Client: Tyrosine is the signature residue of this site, which lies among the strands and loops of a Rhodobacterales outer membrane beta-barrel protein.

The target: MKHLIAALLTTIAFASSASAQNFTYEIYGGYAFKDTSGLQHGTPGNDFPMAEGHALGVGAYTDLAGFEVGADFMITDRRYAGYPTGVESTSLMLNGRYPFQIANGVTGYAGLGLGVIKVEYDNSDSEKYGYYNTPGGQISLGVRLPLGANEVLTEVKYQTVFKDKKINAMEQKTQEYNSFSLVFGFRF

The starting minibinder: SEEFERLQKIILKLLKILEKEGFKAKIIFKAITVYLKEKLPNNPKDLYMLQFIAYIYLASRFDEDDIDIDDDIDDEDKIKIKKALKIIKKQ

Backbone model:
Amino acid sequence: MKHLIAALLTTIAFASSASAQNFTYEIYGGYAFKDTSGLQHGTPGNDFPMAEGHALGVGAYTDLAGFEVGADFMITDRRYAGYPTGVESTSLMLNGRYPFQIANGVTGYAGLGLGVIKVEYDNSDSEKYGYYNTPGGQISLGVRLPLGANEVLTEVKYQTVFKDKKINAMEQKTQEYNSFSLVFGFRF
Amino acid sequence: SEEFERLQKIILKLLKILEKEGFKAKIIFKAITVYLKEKLPNNPKDLYMLQFIAYIYLASRFDEDDIDIDDDIDDEDKIKIKKALKIIKKQ
């Protein structure tokens, strides 16, 4: 079952019902970059970095005192490099963004968010064998360009957990989780 | 690799069986580790990743204190690990 599609459809339906409050909505997708935020081991050559993957999300924002205040829901999916097992993260963030004009019709923005990140572990057959939830945060930087009555966006987004998963096995200390993504989206 | 994927599926089945049999998380992890060392005597990286998978499985289902495997293994634990290994070999 594709839980991502169901969650996105549910969020879109809820956002449509709330549109009377002058909200704007975003749907976006893109890439989650490879990095070293994986499983760390004290023996050289035994680290397990993340390979690149994909990100997909939705958001809703309203203007408040010169800021954009809202929330977004994002899923990323990455594999441990060289392995069929990996991590799917799901985040729900409450964000504040500061928009600024770069040029006529071109809006930049910088944002900070706080929320929760669910880290799920799965294998290539989509069997989920473990998870944890943790408070986390995000930093975003993006640009919007006009497209008729709407806008397109490109955004870089960094997410991090505030509590790493401790692993008291094999002299490991923590599982770190971070993600860096580049997304492209539609704002309407 | 094909062997890693096979072992990954096997250990997930074994974890479910041993959990159902009522073993504590520490015993399950130690038994799985013995099994994996037997299957991967010359591949420490694959061994470690499979142990990590087993640990995450157990950490999601048991109290964190129950899976602290840095504790010494006493004689009672050794008996339980051997019982778990016998169940593993039946599979």
């Amino acid at each position: 079952m594709k839980h991502l599609i169901a969650a996105l459809l549910t969020t879109i339906a809820f956002a449509s019902s709330a549109s009377a409050q002058n909200f704007t909505y975003e749907i976006y997708g893109g890439y989650a970059f490879k990095d070293t935020s994986g499983l760390q081991h004290g023996t050289p050559g035994n680290d397990f970095p993340m390979a690149e993957g994909h990100a997909l999300g939705v958001g809703a924002y309203t203007d408040l005192a010169g800021f954009e205040v809202g929330a977004d829901f994002m899923i990323t999916d990455r594999r441990y490099a060289g392995y069929p097992t990996g991590v799917e993260s799901t985040s729900l963030m409450l964000n504040g963004r500061y928009p600024f004009q770069i040029a006529n019709g071109v809006t930049g923005y910088a944002g900070l968010g706080l929320g929760v990140i669910k880290v799920e572990y799965d294998n290539s057959d989509s069997e989920k064998y473990g998870y944890y939830n943790t408070p986390g945060g995000q930093i975003s930087l993006g640009v919007r360009l006009p497209l008729g009555a709407n806008e397109v966006l490109t955004e870089v987004k960094y997410q991090t957990v505030f509590k790493d998963k401790k692993i008291n096995a094999m002299e490991q200390k923590t599982q770190e989780y971070n993600s860096f993504s580049l997304v492209f989206g539609f704002r309407f | 690799s094909e062997e890693f994927e096979r072992l990954q599926k096997i250990i997930l089945k074994l974890l479910k069986i041993l959990e159902k049999e009522g073993f504590k998380a520490k015993i399950i992890f130690k038994a799985i580790t013995v099994y994996l060392k037997e299957k991967l005597p010359n591949n420490p990286k694959d061994l470690y990743m499979l142990q990590f998978i087993a640990y995450i499985y157990l950490a999601s289902r048991f109290d964190e204190d129950d899976i602290d495997i840095d504790d010494d293994i006493d004689d009672e634990d050794k008996i339980k690990i051997k019982k778990a290994l016998k169940i593993i070999k039946k599979q």

Consultant: All structures and binding outcomes here are computed predictions, not measured results. Every replacement is in the binder, and the partners named are the target's. Each round is compared with the baseline, the best design so far.

Client: Round 1 puts glutamate in place of Gln8 (helix 1), glutamate in place of Tyr48 (helix 3) and asparagine in place of Asp68 (helix 4). Gln8 touches Asn123; Tyr48 meets Leu39, His41, Phe48 and Met170; Asp68 grazes Asn168. What happens?

Consultant: It ranks higher and becomes the baseline. Glu8 adds hydrogen bonds to Ser124, Glu48 forms a salt bridge with Lys173 despite nearby Glu171, and Asn68 hydrogen-bonds to Asn168's backbone. These polar pairings may help, but none can be credited alone.

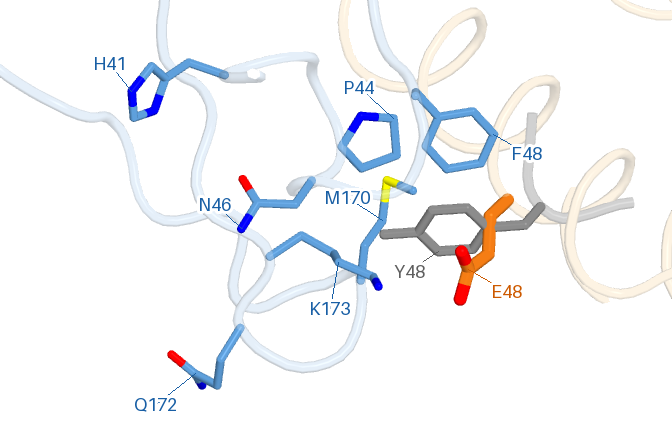
Glutamate (orange) in place of Tyr48 (gray), with target residues including Phe48, Met170 and Lys173 in blue. These views use one predicted model apiece and draw its polar contacts as dashes; the text follows the consensus of the predictions, so the two can differ.

Client: Round 2 tries arginine in place of Lys45, which touches Phe48 and hydrogen-bonds to Asp47's backbone from helix 3.

Consultant: It ranks about level, so lysine stays. Arginine offers the same charge and contacts.

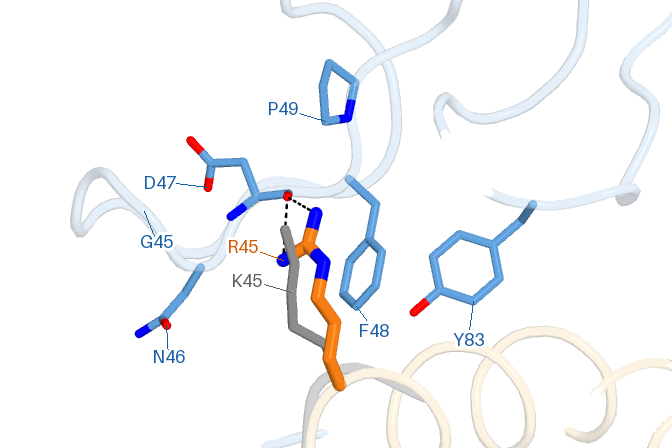
Arginine in place of Lys45, near target Asp47 and Phe48.

Client: And valine in place of Ile56, which rests against Tyr121, Tyr129 and Gly130 from helix 3?

Consultant: About as good a predicted binder, and the baseline stands. Valine reaches the same partners, so isoleucine's extra carbon seems dispensable.

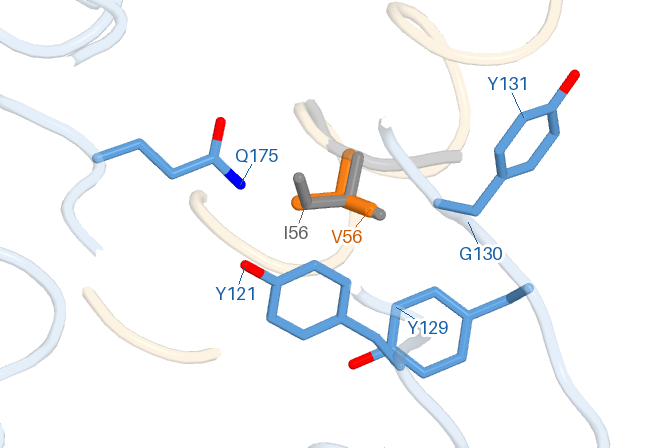
Valine in place of Ile56, near target Tyr121, Tyr129 and Gly130.

Client: What about alanine in place of Lys16, on helix 1, which forms a salt bridge with Glu127?

Consultant: The ranking hardly moves, and lysine remains. Alanine makes no lasting contact, suggesting that the bridge contributes little.

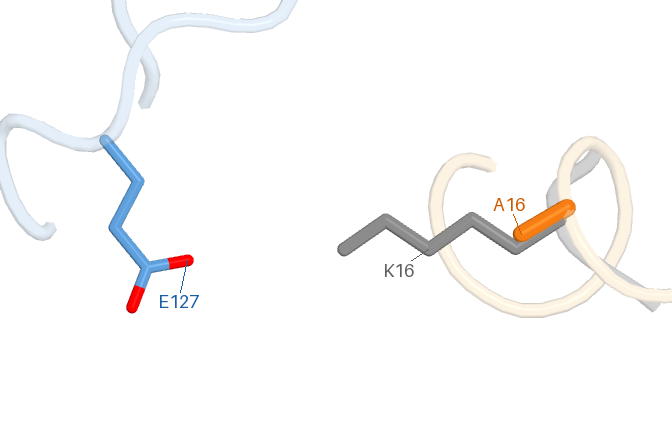
Alanine in place of Lys16, with target Glu127.

Client: Round 5 puts threonine in place of Ile53, a helix 3 residue lying against Tyr129.

Consultant: This is a better predicted binder and the new baseline. Threonine still touches Tyr129, and binder Met49 regains a contact with Thr85 lost in round 1. A smaller side chain may let the helix settle more comfortably.

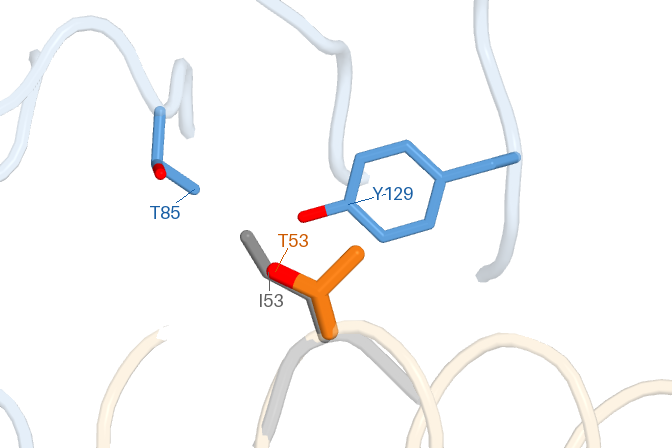
Threonine in place of Ile53, near target Thr85 and Tyr129.

Client: Round 6 combines glycine in place of Glu48, glutamine in place of Phe52 and glutamine in place of Glu64. Glu48 meets Phe48 and Lys173. Phe52, on helix 3, nestles among Leu39, Tyr80, Tyr121, Ile167, Met170 and Gln175. Glu64, on helix 4, pairs with Lys165.

Consultant: It scores far below the baseline and is dropped. The binder shifts, with Gly48 only brushing Thr43 and Phe48, Gln52 hydrogen-bonding to Tyr80, and Gln64 touching Lys166. Removing a ring from a largely hydrophobic pocket is plausibly costly, though the lost salt bridges could matter too.

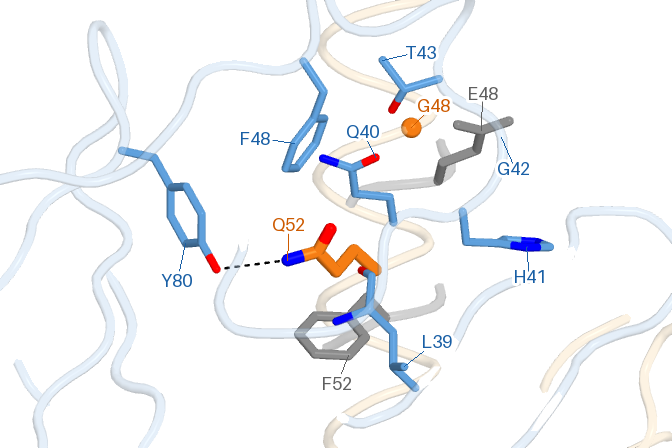
Glutamine in place of Phe52 and glycine in place of Glu48, near target Thr43, Phe48 and Tyr80.

Client: Round 7 has arginine in place of Glu48, lysine in place of Tyr55 and valine in place of Ile56. Along helix 3, Glu48 pairs with Lys173, Tyr55 leans on Ile167, and Ile56 covers Tyr121, Tyr129 and Gly130.

Consultant: By the model it is far less likely to bind, so nothing carries forward. Arg48 bridges to Asp47 and Lys55 to Glu171, but Val56 loses Gly130. Binder Phe29, Gln51 and Phe52 lose Ala169, Met170 and Ile167, respectively. The new charge pairs apparently cannot repay that lost packing.

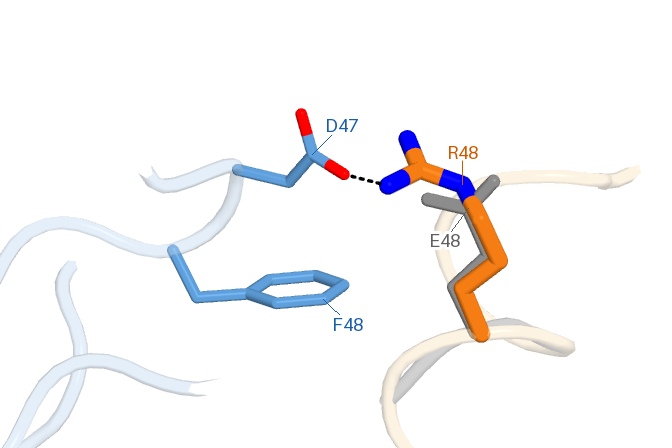
Arginine in place of Glu48, near target Asp47 and Phe48, with the old binder overlaid on the new pose.

Client: How does glycine in place of Ser60 fare? That helix 3 serine sits against Tyr131.

Consultant: It ranks lower, so serine stays. Glycine has no stable partner, and its flexibility may also weaken the helix.

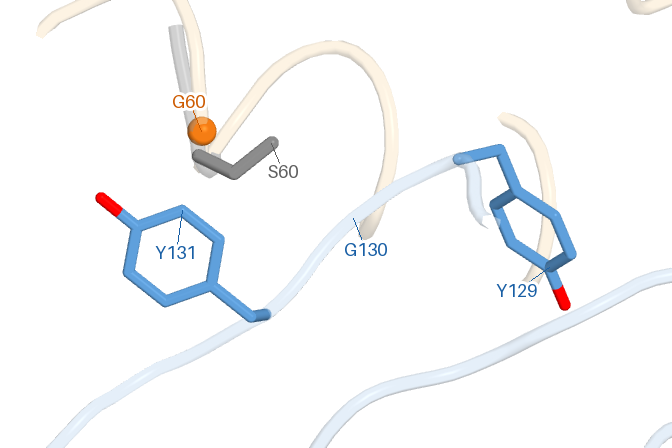
Glycine in place of Ser60, near target Tyr129, Gly130 and Tyr131.

Client: Round 9 brings arginine in place of Glu8, leucine in place of Phe29 and glutamate in place of Asp46. Glu8 engages Asn123 and Ser124, Phe29 on helix 2 touches Ala169, and Asp46 on helix 3 hydrogen-bonds to Tyr83.

Consultant: A much poorer predicted binder, which is set aside. Arg8 touches Pro84 and still bonds to Ser124's side chain, and Leu29 keeps Ala169, but Glu46 scarcely reaches Tyr83. Binder Lys9 also loses its salt bridge with Asp125. Disturbed polar contacts may be responsible, though no replacement is isolated.

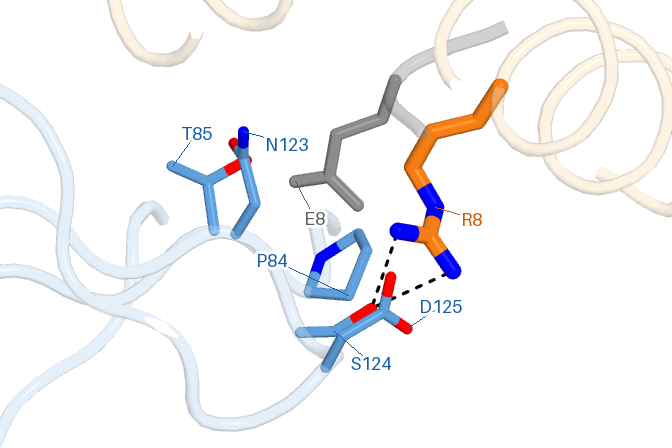
Arginine in place of Glu8, near target Pro84, Ser124 and Asp125.

Client: Round 10 uses aspartate in place of Glu8, isoleucine in place of Phe52 and leucine in place of Ile56. That involves the Ser124 contact, the hydrophobic pocket and the Tyr121–Tyr129 patch.

Consultant: It ranks far lower, and the baseline holds. Asp8 keeps Ser124 but loses Asn123. Ile52 lets go of Tyr80, Tyr121, Ile167 and Gln175 while gaining Phe48 and Lys173, and Leu56 trades Gly130 for Ile167. Shape probably matters as well as hydrophobicity, although the blame cannot be divided.

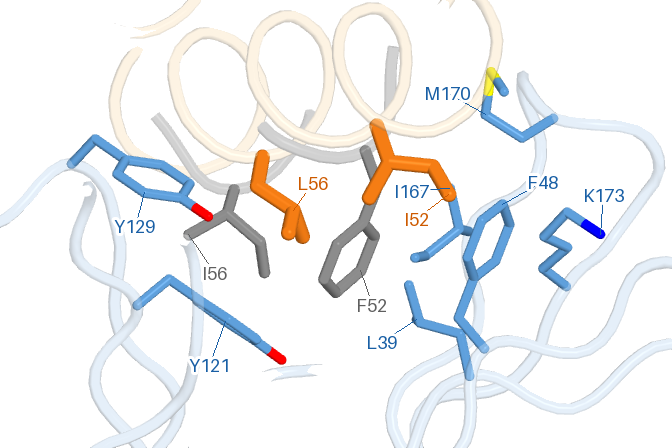
Isoleucine in place of Phe52 and leucine in place of Ile56, near target Leu39, Tyr121 and Ile167.

Client: What of methionine in place of Gln51, which touches Met170 from helix 3?

Consultant: It scores alongside the baseline and isn't kept. Methionine also lies against Met170, so extra hydrophobicity seems to offer little here.

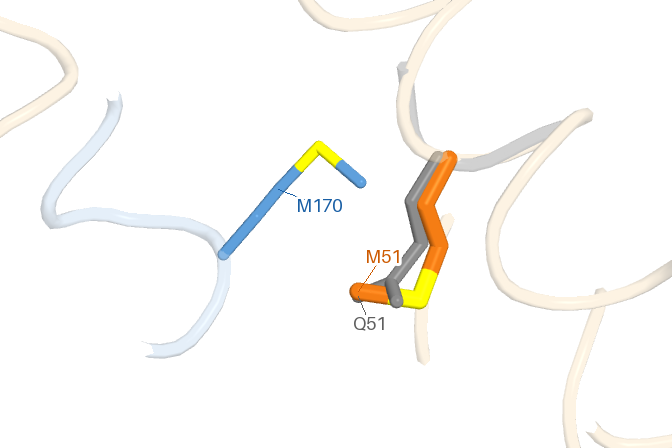
Methionine in place of Gln51, beside target Met170.

Client: Round 12 puts tryptophan in place of Thr53, phenylalanine in place of Tyr57 and leucine in place of Ser60, all on helix 3. Thr53 touches Tyr129, Tyr57 skims it, and Ser60 meets Tyr131.

Consultant: The design falls far below the baseline and is discarded. Trp53 reaches Tyr80, Thr85, Gly86, Tyr121 and Tyr129; Phe57 rests on Tyr129; Leu60 meets Tyr121 and Gly130. However, the binder moves, and its Glu8 loses Ser124. The combined bulk may force a less favorable seating.

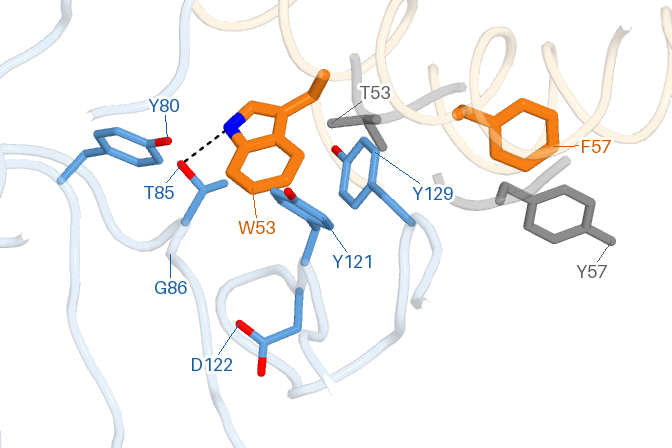
Tryptophan in place of Thr53 and phenylalanine in place of Tyr57, near target Tyr80, Thr85 and Tyr129.

Client: Round 13 tries tyrosine in place of Glu48, lysine in place of Gln51 and isoleucine in place of Thr53. Their present partners include Lys173, Met170 and Tyr129, respectively.

Consultant: It is less likely to bind, by the model, and isn't adopted. Tyr48 touches Thr43, Phe48 and Met170 but not Lys173, while Lys51 and Ile53 keep their partners. Binder Met49 loses Thr85. Undoing round 5 plausibly explains part of the drop.

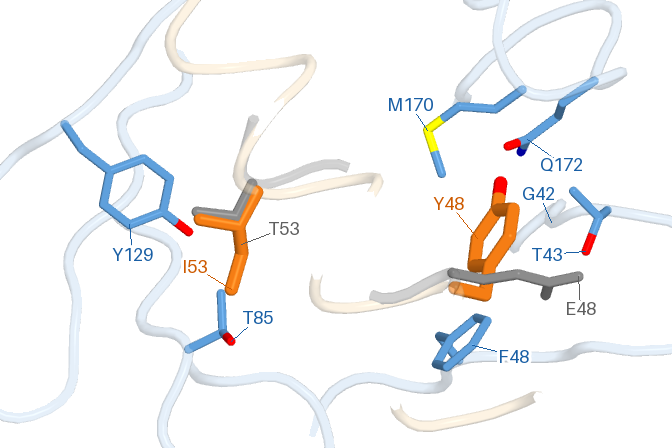
Tyrosine in place of Glu48 and isoleucine in place of Thr53, near target Phe48, Thr85 and Tyr129.

Client: And threonine in place of Ile56, against Tyr121, Tyr129 and Gly130?

Consultant: Roughly a tie, so isoleucine stays. Threonine retains only Tyr121, while binder Tyr57 settles on Tyr129, perhaps compensating. Binder Met49 loses Thr85 here too, so that contact alone may not explain round 5.

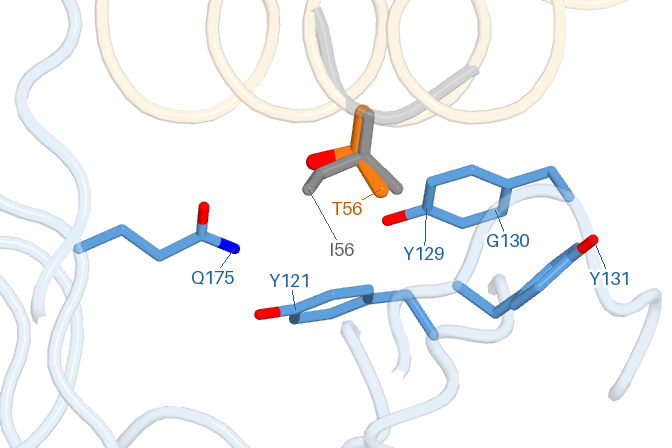
Threonine in place of Ile56, near target Tyr121, Tyr129 and Gly130.

Client: Round 15 revisits arginine in place of Lys45, which now touches only Phe48.

Consultant: The rank is essentially unchanged, as is the baseline. Arginine adds a hydrogen bond to Asp47's backbone without evident benefit.

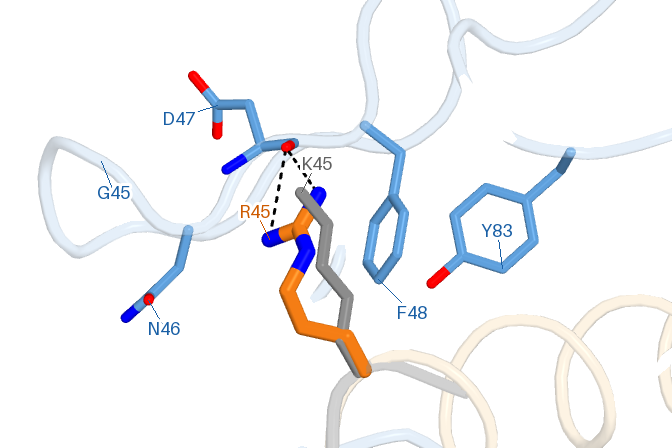
Arginine in place of Lys45, near target Asp47, Phe48 and Tyr83.

Client: What about glutamine in place of Glu48, which touches Phe48 and bridges to Lys173 near Glu171?

Consultant: It is a comparable predicted binder, and glutamate stays. Glutamine keeps Phe48 and hydrogen-bonds to Lys173. Relief from Glu171's repulsion may offset the lost salt bridge.

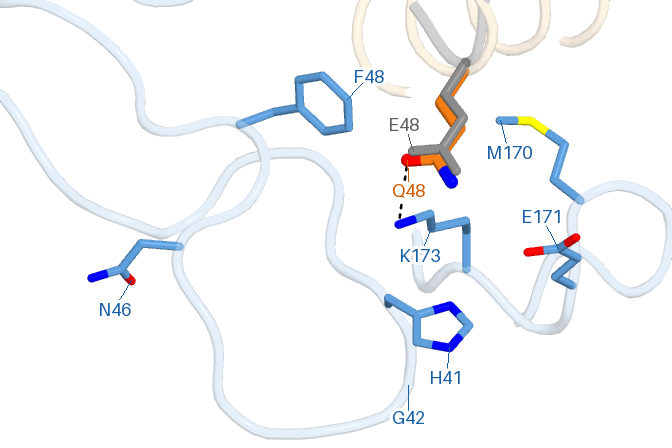
Glutamine in place of Glu48, near target Phe48, Glu171 and Lys173.

Client: Which design is best overall?

Consultant: The round 5 design, carrying Glu8, Glu48, Thr53 and Asn68. It ranks far above the start, with a confidently predicted interface.

Its sequence: SEEFERLEKIILKLLKILEKEGFKAKIIFKAITVYLKEKLPNNPKDLEMLQFTAYIYLASRFDEDDINIDDDIDDEDKIKIKKALKIIKKQ

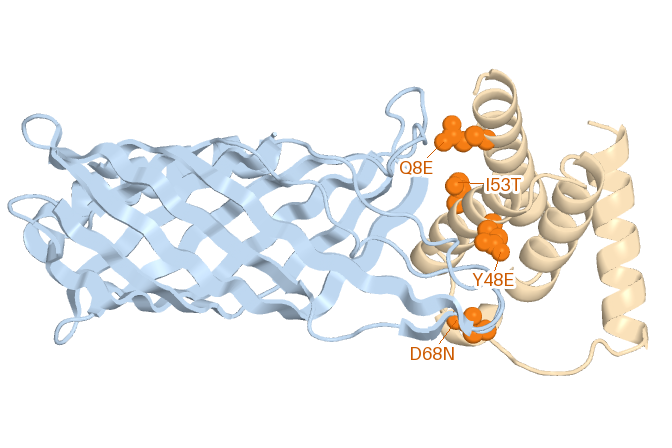
The final complex, with the target pale blue, the binder pale orange and side chains that differ from the start as orange spheres.

Client: So what does this target want from a binder?

Consultant: The predictions favor a helix laid across the target's tyrosines, with binder Phe52 in the pocket by Tyr80, Tyr121 and Ile167. Around it, they favor polar pairings: binder Glu8 with Ser124, Asp46 with Tyr83, and Asn68 with Asn168's backbone. Those preferences are inferred from combined replacements.

Single replacements favor threonine over isoleucine at binder position 53 and serine over glycine at 60. Position 48 accepts glutamate or glutamine facing Lys173, 56 accepts the beta-branched isoleucine, valine or threonine, and 16, 45 and 51 tolerate the single changes tried.

The predictions argue against combinations that remove the ring at 52, crowd 53 and 60, or reverse the charge at 8 or 48, even when new contacts appear.